The target is ribosomal silencing factor RsfS from Aquificota.

Target sequence: MATIEKLKTALQAASDKKAEEPVILDLRKLSALADFFLIISSSSDIHGRTIADEITKRLKEKGTIPLSVEGYDLGNWILIDYGDIIIHIFRPETRELYGLENLWIDAPRIEPVELLK

Starting nanobody (VHH) binder, numbered sequentially along the chain: QWQLVESGGGLVQAGGSLRLSCTASGFLSDVTFVGWYRQTAGNEREWVALIFGPDITLYADSVKGRFTISRDNAKNTVYLQMNSLKPEDTAVYYCTALPVGESGPSGEYWGQGTPVTVSS

The two are predicted to dock like this:
Amino acid sequence: MATIEKLKTALQAASDKKAEEPVILDLRKLSALADFFLIISSSSDIHGRTIADEITKRLKEKGTIPLSVEGYDLGNWILIDYGDIIIHIFRPETRELYGLENLWIDAPRIEPVELLK
Amino acid sequence: QWQLVESGGGLVQAGGSLRLSCTASGFLSDVTFVGWYRQTAGNEREWVALIFGPDITLYADSVKGRFTISRDNAKNTVYLQMNSLKPEDTAVYYCTALPVGESGPSGEYWGQGTPVTVSS
């Protein structure tokens, strides 16, 4: 499955489950860790797990499973590793504390509306 | 200013094991991430294993199942247990940390590196 199609599917799944404040970092020129980060906020630990479940479900329906899922049980920071994309689902206070979207301050951002249409 | 000091590198035969250590002058409980990169001659550094936040671990595909990253906050040390080593694991291994409140790449601290050679 192409990287951009994984990203679109994940973003659409998150949006349909009312994920908040999506940020997409393009890391292709900055880090070998992943090609993209998708960073989103949840309103509760349960909401975060709901978003994670929908993302993994839709990607599985398209033949793609994650390499790992971390932090699912606690739910304050869920990391879904697909290799080329890494999805971070945060409670807002945890997102602010770690400031992950500023990890590479010069990373280009892709507007979510561009991917969804 | 943080300092990171790696140790535990050396020469090992394929199939063997090594444990790398990295001791930090700052508190490793206060990082956005801490972990290990490696570099082979003529190539850019590549990530190996990282701990994000309190306990979220991530491994490069090439090392998953063979390497284990761990952190001992009381000793202010991060470890890389490397099992089932292969000649392609030969590299200089670097410890890195990004303290909470800093942003990369300029806010990242790096150790001096510890060489690992895996002979066939």

Structures and binding outcomes alike are predictions from a computed interface, not measurements.

## Variant 1: S103M/G104Y

S103M/G104Y is predicted to bind far worse than its parent, the starting design. In the parent's CDR3, S103 rests against target N102, and G104 forms backbone hydrogen bonds with target L103 and I105. The variant cannot be placed reliably on the target. Larger side chains may obstruct this close approach of the two backbones.

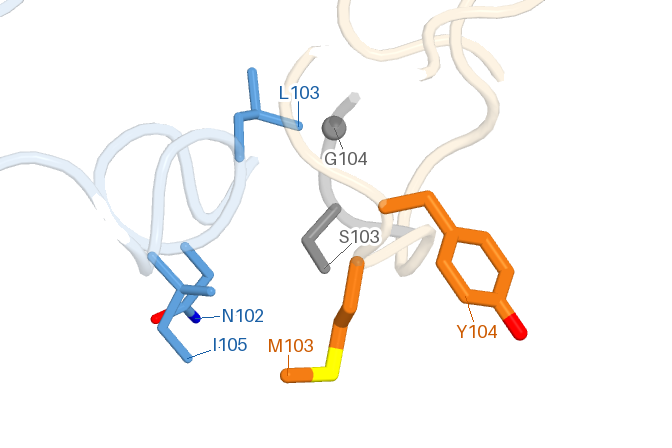
S103M/G104Y beside target N102, L103 and I105, with old side chains in gray, new ones in orange and target residues in blue. Dashes in these pictures mark polar contacts in a single prediction; some don't hold up in repeat predictions, and the text doesn't count them.

## Variant 2: T32F/F52Y

T32F/F52Y comes out far behind in the prediction. The parent's T32, in CDR1, hydrogen-bonds to the backbone of target Y98, while its F52, in CDR2, lies against target W77 and L100. No dependable binding mode remains. A ring at 32 cannot supply threonine's hydrogen bond, and a hydroxyl at 52 may suit its nonpolar neighbors poorly.

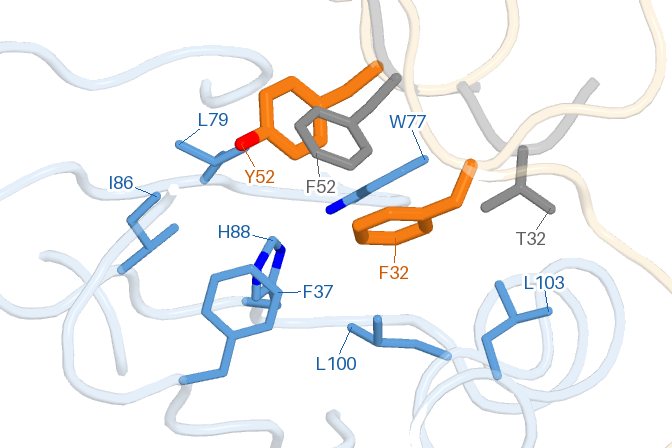
T32F/F52Y among target residues including W77, L100 and L103.

## Variant 3: T32R/G53F

T32R/G53F is much less likely to bind, by the model. It replaces the threonine bonded to target Y98 and a glycine that only grazes target W77 and Y98. Crowding by either large side chain is plausible, but the modeled complex is too uncertain to show it.

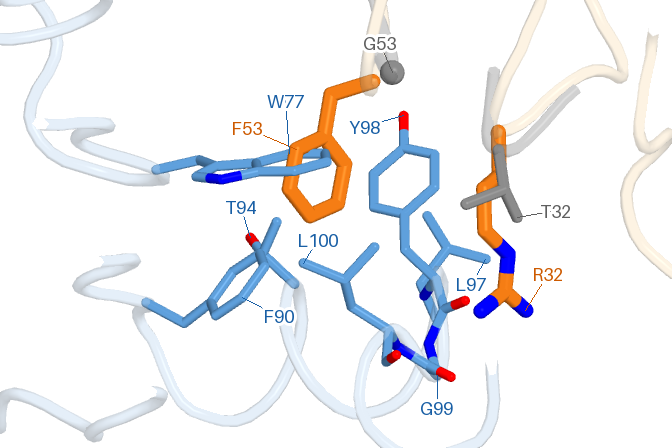
T32R/G53F laid onto the parent's pose, near target W77, Y98 and L100.

## Variant 4: F52Y/P99D

F52Y/P99D is predicted to weaken binding sharply. Binder P99 has no consistent target partner, although it may shape CDR3, whereas F52 meets target W77 and L100. As in variant 2, no reliable placement emerges. This casts suspicion on the added hydroxyl, though neither variant isolates it.

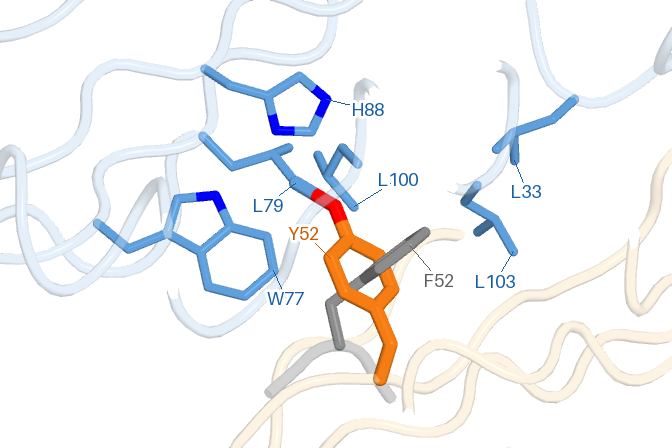
F52Y among target residues including W77, L79 and L100.

## Variant 5: T32Y/I56F

T32Y/I56F is predicted to bind worse. Binder Y32 exchanges the hydrogen bond to target Y98 for packing against Y98 and L103, while binder F56 retains target E70, W77 and L79 and adds G71. Binder F33 and F52 also gain neighbors, but P54 and V100 lose target Y98. The extra packing apparently does not repay the disturbance around Y98.

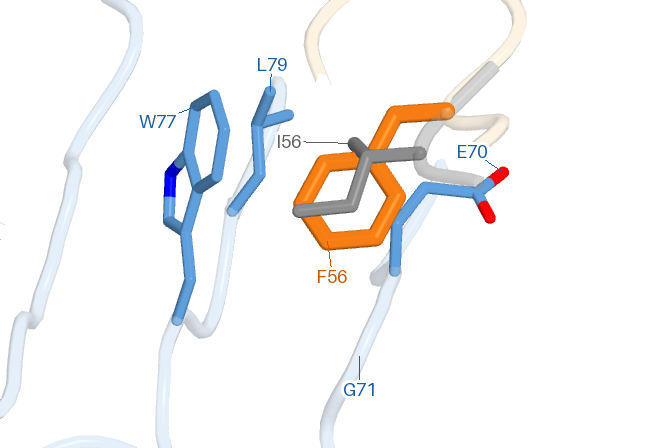
I56F beside target E70, G71, W77 and L79.

## Variant 6: P54G/I56R

P54G/I56R is predicted to diminish binding greatly. In the parent, P54 contacts target Y98, and I56 sits against target E70, W77 and L79. The variant has no well-defined position on the target. Glycine may loosen CDR2, and arginine brings a charge to a largely hydrophobic patch, for which nearby E70 may not compensate.

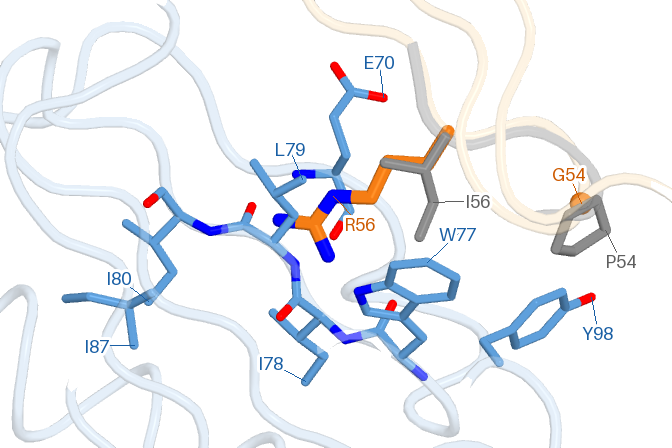
P54G/I56R laid onto the parent's pose, near target E70, W77, L79 and Y98.

## Variant 7: V100I/G104S

V100I/G104S is predicted to boost binding and becomes the parent. Binder I100 keeps valine's contact with target Y98. Binder S104 retains the backbone hydrogen bond to target L103, drops the one to I105 and now touches W104. Next door, binder S103 gains a hydrogen bond to the backbone of target N102. These modest enlargements seem to seat CDR3 better, though their contributions are not separated.

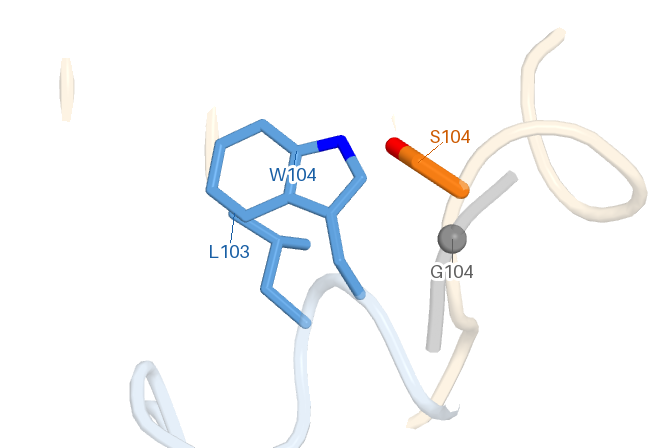
G104S beside target L103 and W104.

## Variant 8: F52L/I100V

With F52L/I100V, the nanobody is predicted to bind far worse. The parent sets F52 against target W77 and L100, and I100 against target Y98, but the variant yields no trustworthy complex. Since the starting design accommodates V100, loss of the aromatic ring at 52 is the likelier cause.

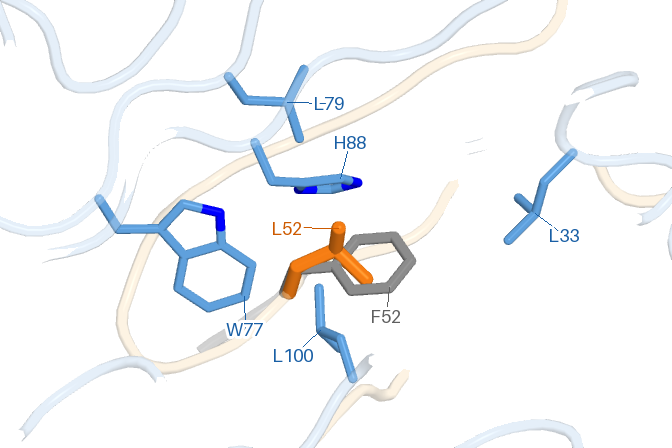
F52L among target residues including W77, L79 and L100.

## Variant 9: T32V/S104G

T32V/S104G comes out behind in the prediction. Binder V32 settles against target L103, which threonine only brushes in this parent. Restoring glycine at binder 104 is accompanied by loss of the backbone bond to target L103, the contact with target W104 and the bond from binder S103 to target N102. These CDR3 losses probably outweigh the new nonpolar contact.

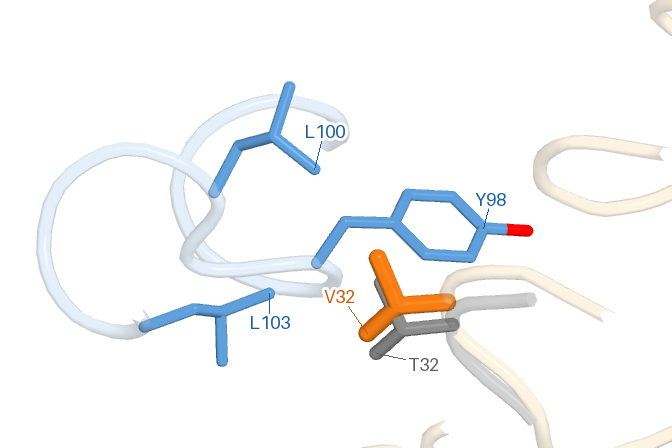
T32V beside target Y98, L100 and L103.

## Variant 10: F33I/G53F

By the model, F33I/G53F is far less likely to bind. It removes the binder ring that touches target L103 and adds one where glycine skims target W77 and Y98. No reliable arrangement results, so lost packing and new crowding cannot be told apart.

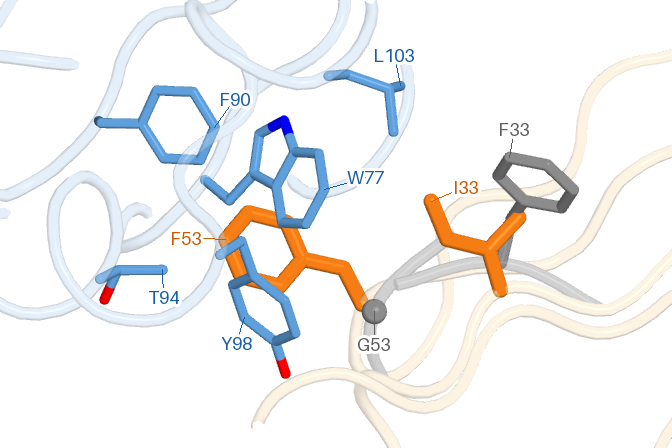
F33I/G53F laid onto the parent's pose, near target W77, Y98 and L103.

## Variant 11: F33M/P54R

F33M/P54R is predicted to weaken binding greatly. The parent's F33 and P54 lie against target L103 and Y98, respectively, while the variant's placement is uncertain. Exchanging rigid rings for flexible chains, one of them charged, may blur the shape that fits this nonpolar surface.

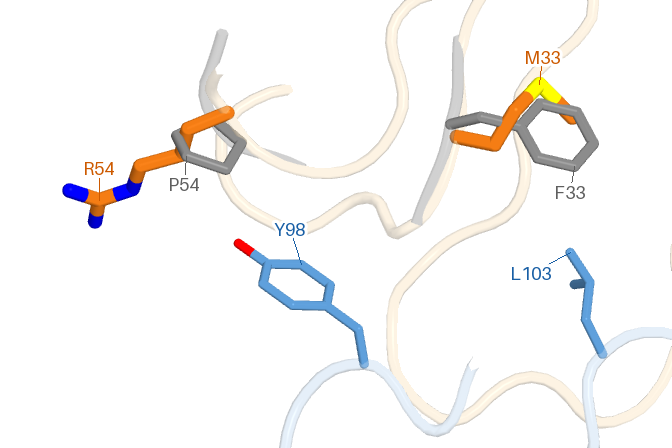
F33M/P54R laid onto the parent's pose, beside target Y98 and L103.

## Variant 12: T57K/S103L

T57K/S103L leaves predicted binding about the same and is not carried forward. Binder K57 hydrogen-bonds to target E70, which threonine only grazes, but it does so through its backbone, so the bond is no evidence of a salt bridge. Leucine at binder 103 loses serine's bond to target N102. The gain and loss may cancel, or both may matter little.

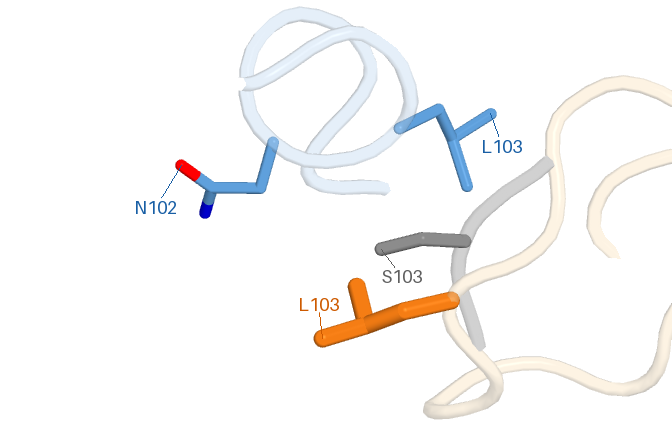
S103L beside target N102 and L103.

## Variant 13: G53L/I100L

G53L/I100L is predicted to diminish binding. Binder L53 now leans on target Y98, binder residue 100 moves from Y98 to L97, and the nanobody shifts. Despite new contacts from binder T32, L50 and F52, framework W47 loses its hydrogen bond and packing with target A32, and binder I56 loses target L79. Local gains seem to cost anchoring elsewhere.

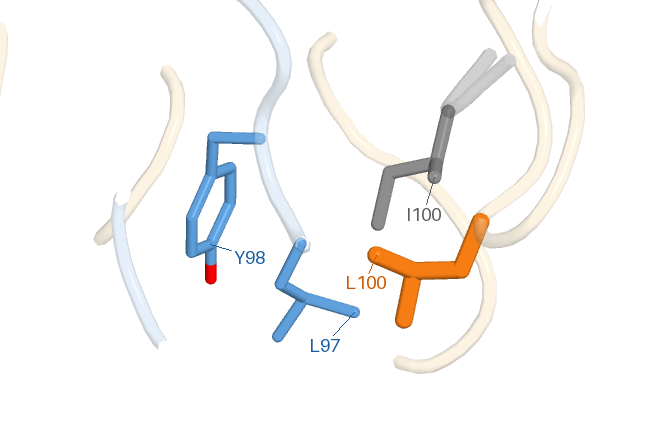
I100L beside target L97 and Y98.

## Variant 14: P54E/L58Y

In the prediction, P54E/L58Y comes out far behind. The parent's P54 meets target Y98, and its L58 fits against target L79, D81 and I86. The variant finds no dependable binding mode. Tyrosine may be too large at 58, or glutamate may remove a useful constraint on CDR2.

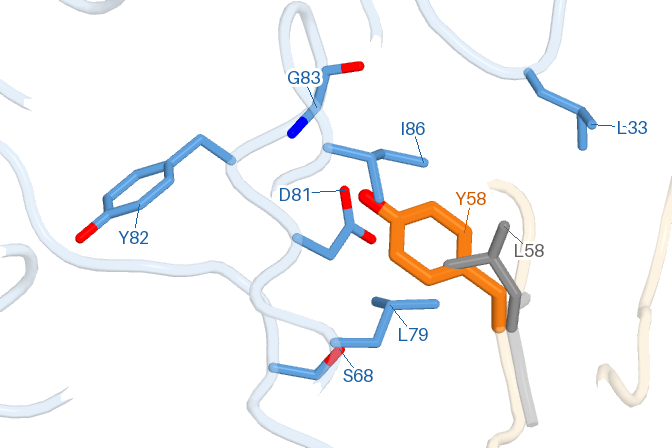
L58Y laid onto the parent's pose, near target L79, D81 and I86.

## Variant 15: G53P/S103E

G53P/S103E is predicted to bind much worse. It replaces the glycine bordering target W77 and Y98 and the serine bonded to target N102, leaving the complex poorly defined. Variant 12 tolerates losing that bond, so proline's restricted backbone or glutamate's charge is the more plausible cause.

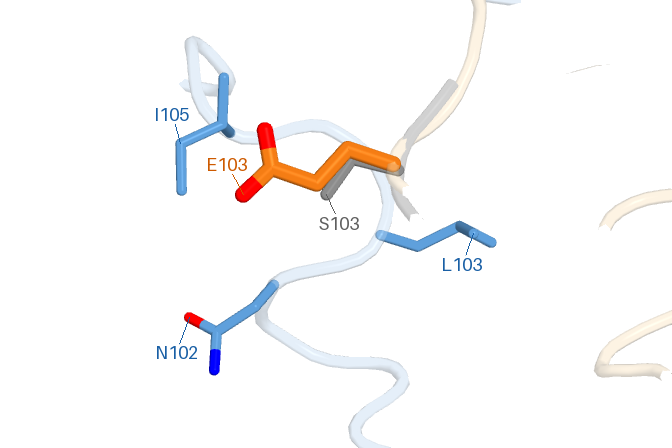
S103E laid onto the parent's pose, beside target N102, L103 and I105.

## Variant 16: L98V/I100V

L98V/I100V comes out about level in the prediction, and the parent is retained. Binder V98 still reaches target L103, binder V100 still reaches target Y98, and binder T32 recovers its hydrogen bond to the Y98 backbone. Smaller aliphatic residues appear acceptable here, which hints that G104S matters more than V100I in variant 7.

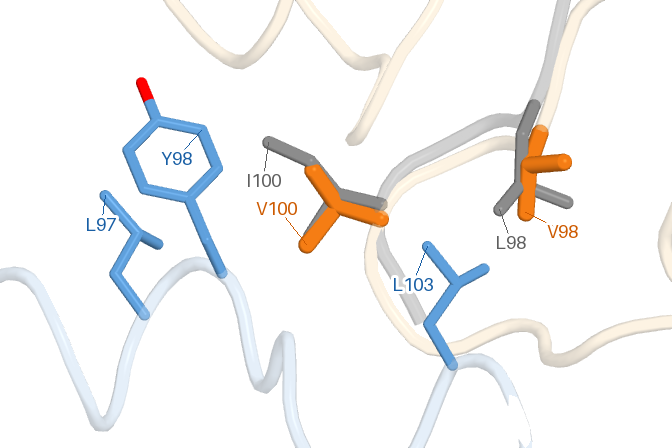
L98V/I100V beside target L97, Y98 and L103.

## Variant 17: S103T/P105I

S103T/P105I is predicted to strengthen binding and becomes the parent. Binder P105 has no consistent partner, but isoleucine there lies against target W104 and takes over from binder S104 the backbone hydrogen bond with target L103. Unlike proline, it has a backbone NH and allows more conformations, which may explain the new fit. Binder T32 also gains packing with target Y98, while binder T103 lacks serine's bond to target N102 and binder F33 loses target L103.

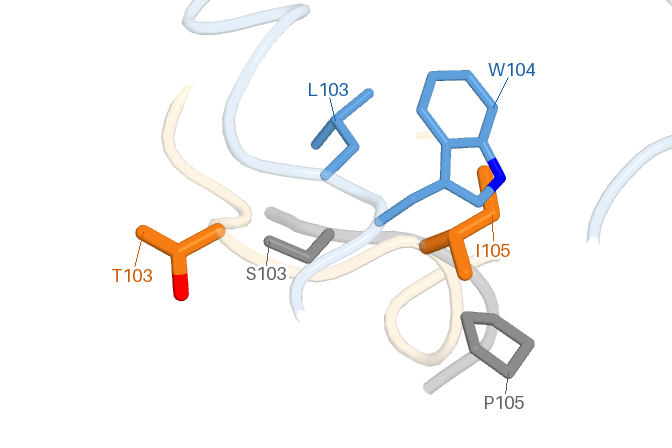
S103T/P105I beside target L103 and W104, with the previous binder laid onto the new pose.

## Variant 18: I100V/I105P

I100V/I105P is predicted to bind far worse. Binder V100 keeps target Y98 but loses L97, which isoleucine reaches in this parent. Proline at binder 105 gives up the bond to target L103 and the contact with W104, both of which return to binder S104, and binder L58 loses target I86. Because variant 16 tolerates I100V, the proline is probably the main liability.

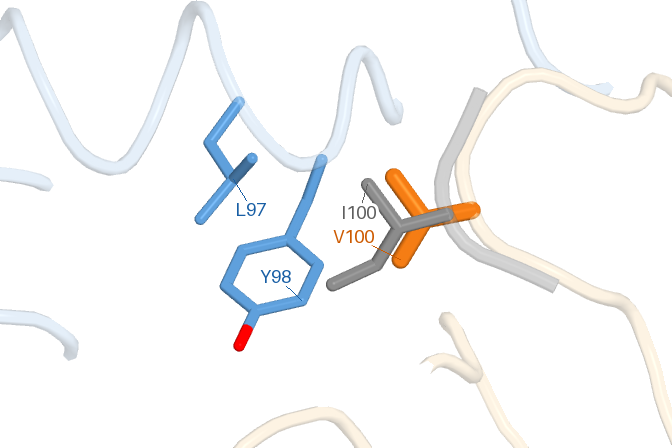
I100V beside target L97 and Y98.

## Final design and target preferences

The best design is variant 17, which carries V100I/S103T/G104S/P105I and is predicted to bind far better than the starting nanobody.

Final sequence: QWQLVESGGGLVQAGGSLRLSCTASGFLSDVTFVGWYRQTAGNEREWVALIFGPDITLYADSVKGRFTISRDNAKNTVYLQMNSLKPEDTAVYYCTALPIGETSISGEYWGQGTPVTVSS

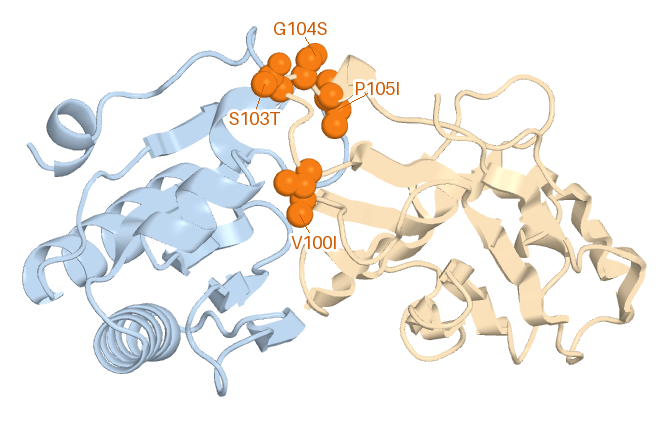
The final complex, with the target in pale blue, the binder in pale orange and side chains that differ from the start as orange spheres.

The predictions favor a mostly hydrophobic interface secured by hydrogen bonds to the target backbone. In CDR3, they favor aliphatic residues at 98, against target L103, and at 100, against target L97 and Y98, with isoleucine or valine looking safer than leucine at 100. They also favor serine at 104 and isoleucine over proline at 105, where the binder can both bond to target L103 and cover W104. Binder position 103 accepts serine, threonine or leucine.

Elsewhere, the favored design keeps its original residues. Binder W47 and L50 cover target L33, with W47 also bonding to A32, and aromatic F52 meets target W77. Aliphatic I56 and L58 span target E70, W77, L79, D81 and I86, while binder T57 bonds to target E70 and the small T32 sits against target Y98.

The predictions disfavor every tested variant that replaces binder T32, F33, F52, G53, P54, I56 or L58. Since replacements come in pairs, this warns against disturbing CDR1 and CDR2 without proving each residue essential. Added bulk or charge at these positions is best avoided, as are new contacts that come at the expense of existing anchors.